# Nanobody variants against human carboxypeptidase Z

The starting design was a 121-residue nanobody that sat against a helical surface and an adjoining loop of human carboxypeptidase Z (CPZ). Every structure and binding effect described here was computed rather than measured.

Target sequence: NPAGECHRPPAADSATCVDLQLRTCSDAAYNHTTFPNLLQHRSWEVVEASSEYILLSVLHQLLEGQCNPDLRLLGCAVLAPRCEGGWVRRPCRHICEGLREVCQPAFDAIDMAWPYFLDCHRYFTREDEGCYDP

Starting nanobody: QVQLQESGGGLVQPGGSLRLSCAASGFTFDDYGMSWVRQAPGEGREWVSSISSSGGATWYADSVKGRFTIARDNVKNTLYLLMDSLKSDDTAVYYCAKPHSKGEWFQWDYWGQGTQVTVSS

Numbering is sequential along each chain, not by an antibody scheme. On the target's helical surface, the binder's framework placed R45 against I54, W47 against V58 and L62, and D62 against Q61, while CDR2 residue W59 also met L62. From CDR3, F106 touched target L55, and W108 lay against target I54 with a backbone hydrogen bond to S51.

Along the target loop, binder G103 made a backbone-to-backbone hydrogen bond with A113. Binder W105 rested on M112 and hydrogen-bonded to the D111 backbone, and binder Q107 leaned on Y116.

## 1. Q107S

Q107S likely disfavored complex formation, according to the prediction. In the starting design, this CDR3 glutamine lay against target Y116, but with serine the binder could not be placed reliably. The shorter side chain may have offered too little surface to the aromatic ring. The starting design remained the running best.

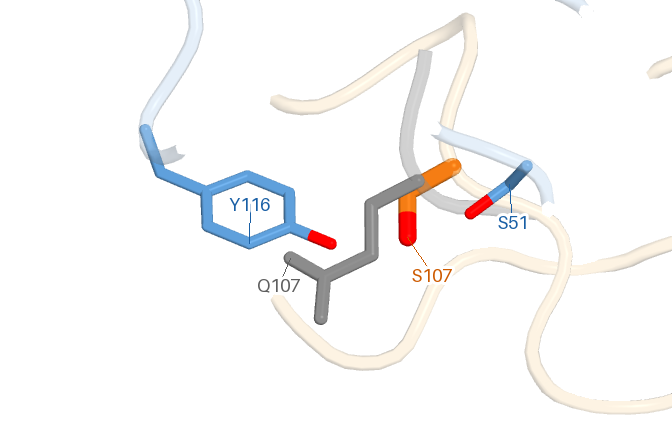
Q107S, with the old side chain in gray, the new one in orange, and target S51 and Y116 in blue. In every panel, a dashed line is a polar contact in that particular model; a bond that most other predictions lack is treated as absent in the text.

## 2. G103M

With G103M in CDR3, the binder was predicted to bind the target about as well as before. Methionine kept the backbone hydrogen bond to target A113 and added contact with D111, M112 and A113. Binder F106 reached target I54 and took over from W108 in hydrogen-bonding to S51. The added contacts brought no clear benefit, and the mutation was not kept.

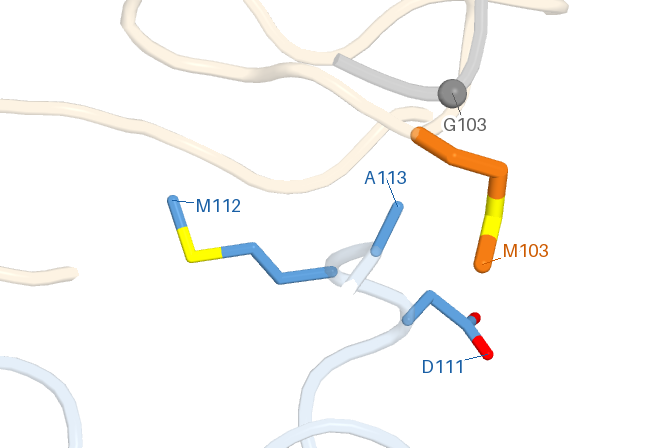
G103M beside target D111, M112 and A113.

## 3. Q107A

Q107A was a probable impairment to computed binding. Removing the glutamine that touched target Y116 again left no dependable pose. Since nonpolar alanine fared like polar serine, small size seemed the likelier problem. The running best was unchanged.

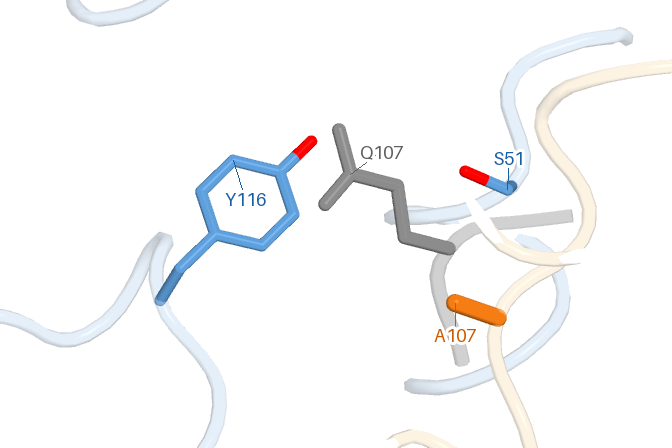
Q107A with target S51 and Y116.

## 4. Q107P

Q107P likely favored formation of the modelled complex. Proline preserved the contact with target Y116, while binder W47 gained contact with target Q61, and binder W105 with V58. The hydrogen bonds to the target backbone at A113 and D111 disappeared, and binder D62 came near the similarly charged target E64.

Proline rings pack well against aromatic rings and restrict the backbone, which may have outweighed those costs. This variant became the running best.

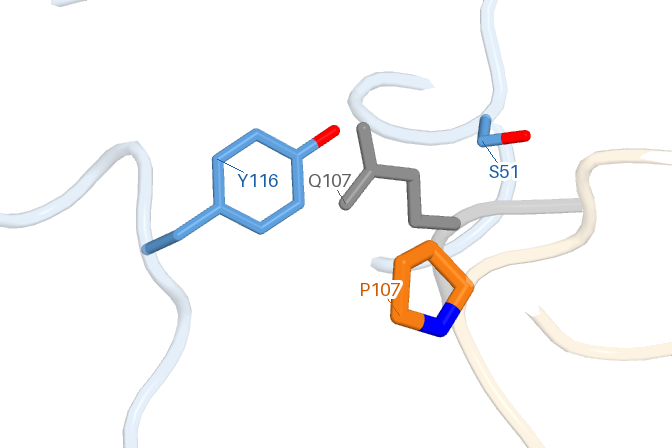
Q107P with target S51 and Y116.

## 5. W105Y

With W105Y in CDR3, the binder was expected to bind far worse than the running best. Tryptophan had contacted target V58, L62 and M112 and hydrogen-bonded to the I110 backbone. Tyrosine gave no trustworthy placement. Its smaller ring and differently positioned donor probably could not reproduce the indole's combination of packing and hydrogen bonding, so W105 stayed.

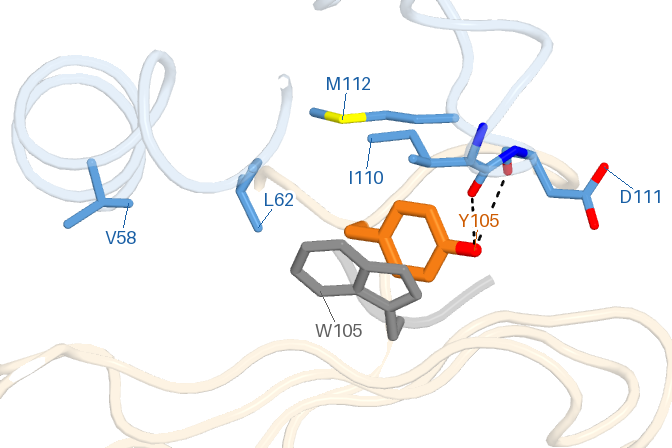
W105Y among target V58, L62, I110, D111 and M112.

## 6. A57Y

A57Y was predicted to be a large impairment. This CDR2 alanine had made no consistent target contact, and the tyrosine variant lacked a reliable pose, so contacts did not explain the drop. A bulky ring may have crowded its surroundings. The mutation was dropped.

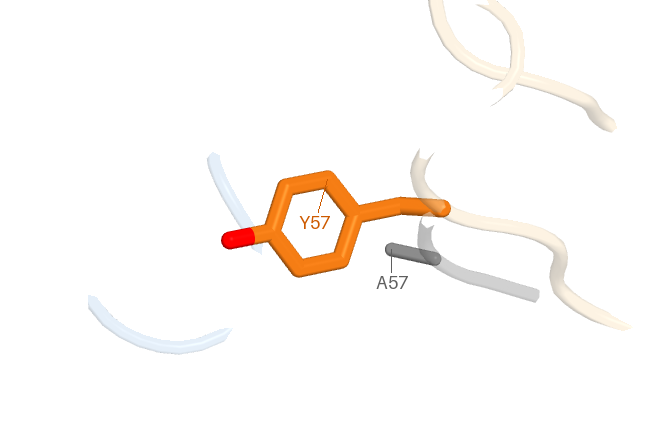
A57Y, with no target residue near enough to be drawn.

## 7. A57I

A57I likely favored complex formation in the calculation. Isoleucine reached target D111, where alanine had made no lasting contact. Binder W59 gained a hydrogen bond to the target I110 backbone, binder F106 met Y116, and binder W105 exchanged V58 for L55. Binder W47 lost target Q61, but binder D62 also moved clear of target E64.

A medium-sized branched side chain may have fitted where tyrosine could not. A57I joined Q107P in the running best.

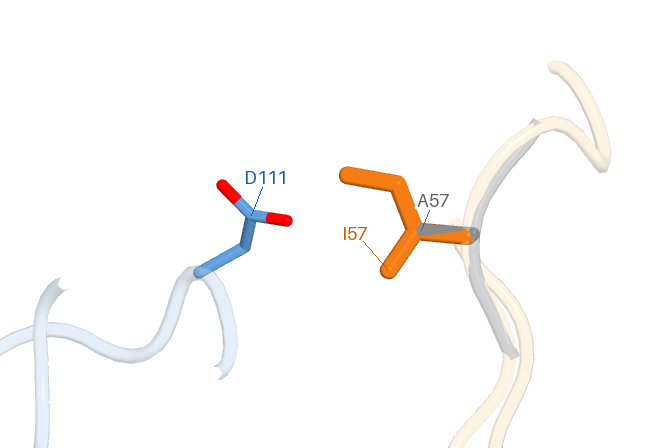
A57I near target D111, with the old binder laid onto the new pose.

## 8. E104W

With E104W in CDR3, predicted binding was far worse. Glutamate had no stable partner on the target, whereas tryptophan touched M112. Binder R45 also gained target A49, but CDR2 lost both the I57 contact with target D111 and the W59 hydrogen bond to target I110. The large indole may have fitted awkwardly against the loop. The running best stood.

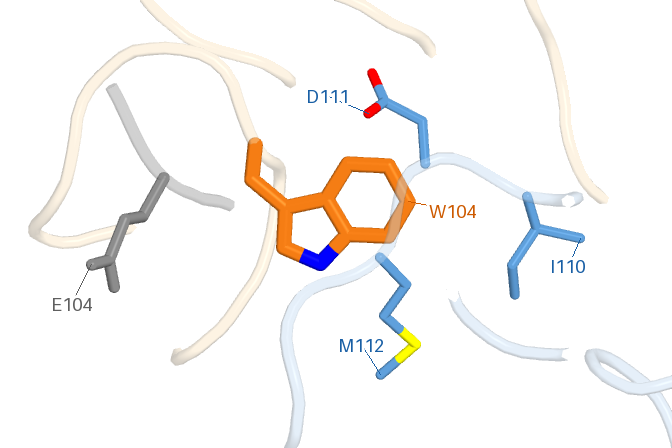
E104W with target I110, D111 and M112.

## 9. W105M

W105M was computed to be a severe impairment. Tryptophan had by now settled against target L55 and M112, and methionine yielded no credible pose. As with tyrosine, the result suggested that hydrophobic character was insufficient without the broad, rigid indole. Tryptophan was retained.

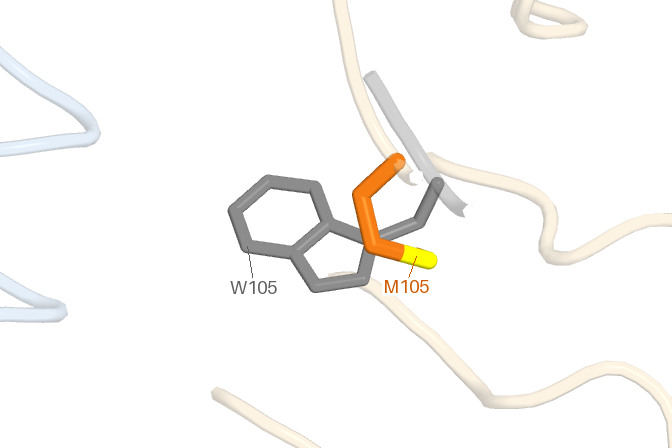
W105M, with the old binder laid onto the new pose and no target residue near enough to be drawn.

## 10. P107E

P107E was predicted to disfavor complex formation strongly. Proline had rested on target Y116, and glutamate left the binder's position uncertain. The mutation released a backbone restraint and put a negative charge at a packing site, and either could have contributed. Proline stayed in the running best.

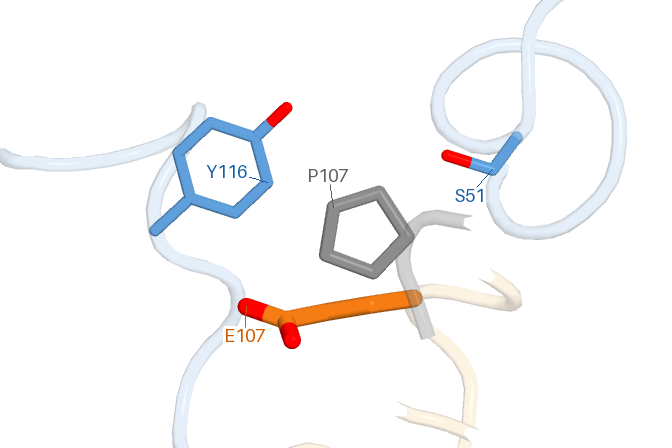
P107E with target S51 and Y116.

## 11. E104Y

With E104Y in place, the modelled binder plausibly bound the target better. Unlike the unengaged glutamate, tyrosine lay along target D111, M112 and A113. Binder W105 gained a hydrogen bond to the target I110 backbone, while binder W59 lost its own and instead packed against I110 and D111. Binder I57 lost target D111, and W105 lost target L55.

The same CDR2 contacts had vanished with E104W, so their loss alone could not explain that variant's drop. Tyrosine's narrower ring may have followed the loop better than the indole did. E104Y was carried forward with A57I and Q107P.

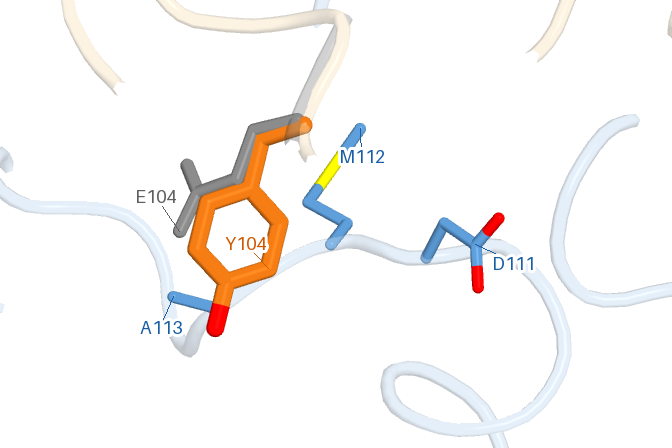
E104Y beside target D111, M112 and A113, with the old binder laid onto the new pose.

## 12. W59M

W59M was a probable and large impairment to predicted binding. This CDR2 tryptophan had spanned target L62, I110 and D111, and with methionine no convincing arrangement emerged. A thin, flexible side chain presumably could not bridge that surface. The mutation was not kept.

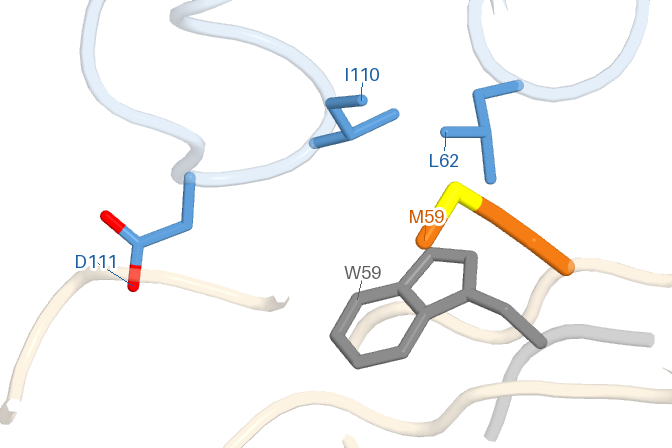
W59M with target L62, I110 and D111.

## 13. W105M

W105M, now in the binder carrying Y104, was again expected to disfavor complex formation heavily. Tryptophan had touched target L62 and M112 and hydrogen-bonded to the I110 backbone. Methionine, whose side chain cannot donate that bond, gave no reliable pose. The neighboring tyrosine apparently could not compensate, and the running best held.

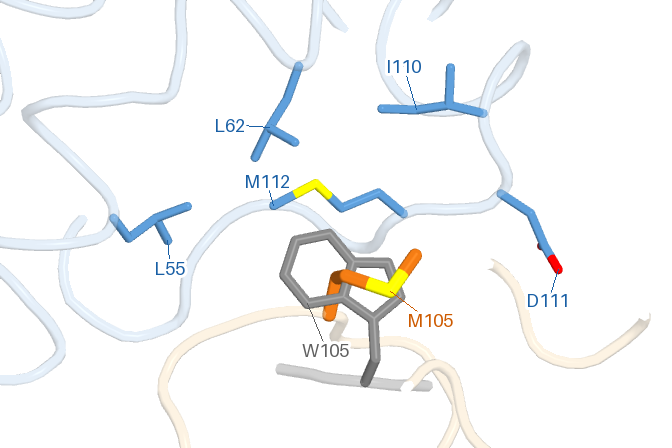
W105M among target L55, L62, I110, D111 and M112.

## 14. F106N

With F106N in CDR3, the binder was predicted to bind slightly worse. Phenylalanine had nestled among target S51, L55, M112, Y116 and F117, whereas polar asparagine made no persistent contact with this largely hydrophobic patch.

The pose shifted. Binder W59 lost target I110 and D111, and binder D62 stopped packing against Q61. Meanwhile, binder V37 met target I54, and binder E43 formed a salt bridge with target R23, which may have softened the loss. F106 was retained.

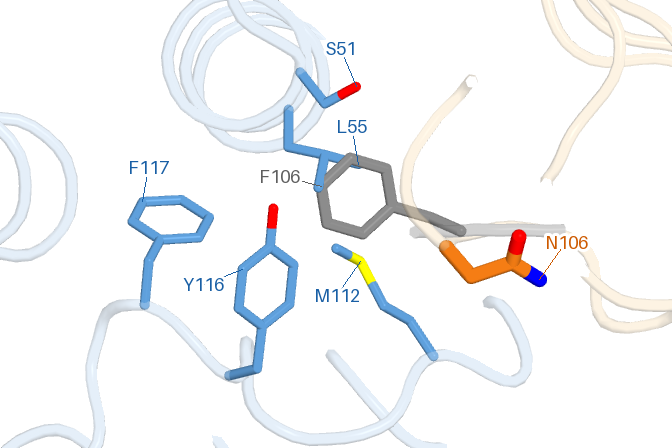
F106N among target S51, L55, M112, Y116 and F117.

## The overall best design

The best design was variant 11, which carried A57I, E104Y and Q107P. It ranked far above the start in predicted binding, with moderate confidence in the modelled interface.

Final nanobody: QVQLQESGGGLVQPGGSLRLSCAASGFTFDDYGMSWVRQAPGEGREWVSSISSSGGITWYADSVKGRFTIARDNVKNTLYLLMDSLKSDDTAVYYCAKPHSKGYWFPWDYWGQGTQVTVSS

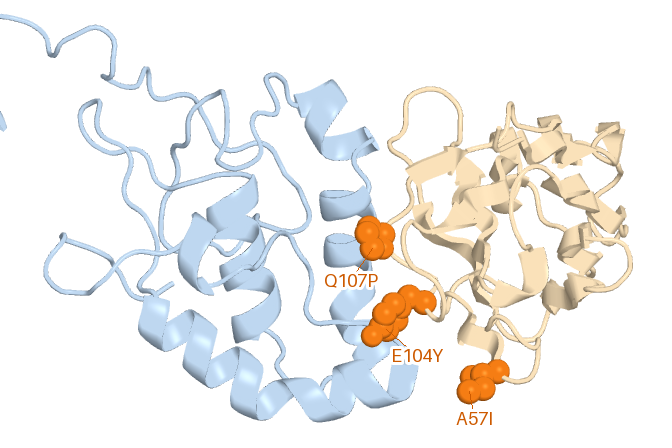
The whole final complex, with the target in pale blue, the binder in pale orange, and the side chains changed by A57I, E104Y and Q107P as orange spheres.

## What this target wants from a binder

The predictions favored aromatic side chains spanning the target's helical surface and its D111–F117 loop. They most clearly preferred tryptophan at binder positions 59 and 105, near target L62 and I110. They also favored tyrosine at 104 along the loop, proline at 107 against target Y116 and, more mildly, phenylalanine at 106. Isoleucine at 57 helped when introduced, although its direct contact did not persist. Binder R45, W47, D62 and W108 completed the interface but were never varied.

The predictions argued against methionine at 59 or 105, tyrosine at 57 or 105, tryptophan at 104, and serine, alanine or glutamate at 107. Asparagine at 106 cost a little, and methionine at 103 added contact without benefit. Overall, they favored a particular shape at each position over added bulk or hydrophobicity alone.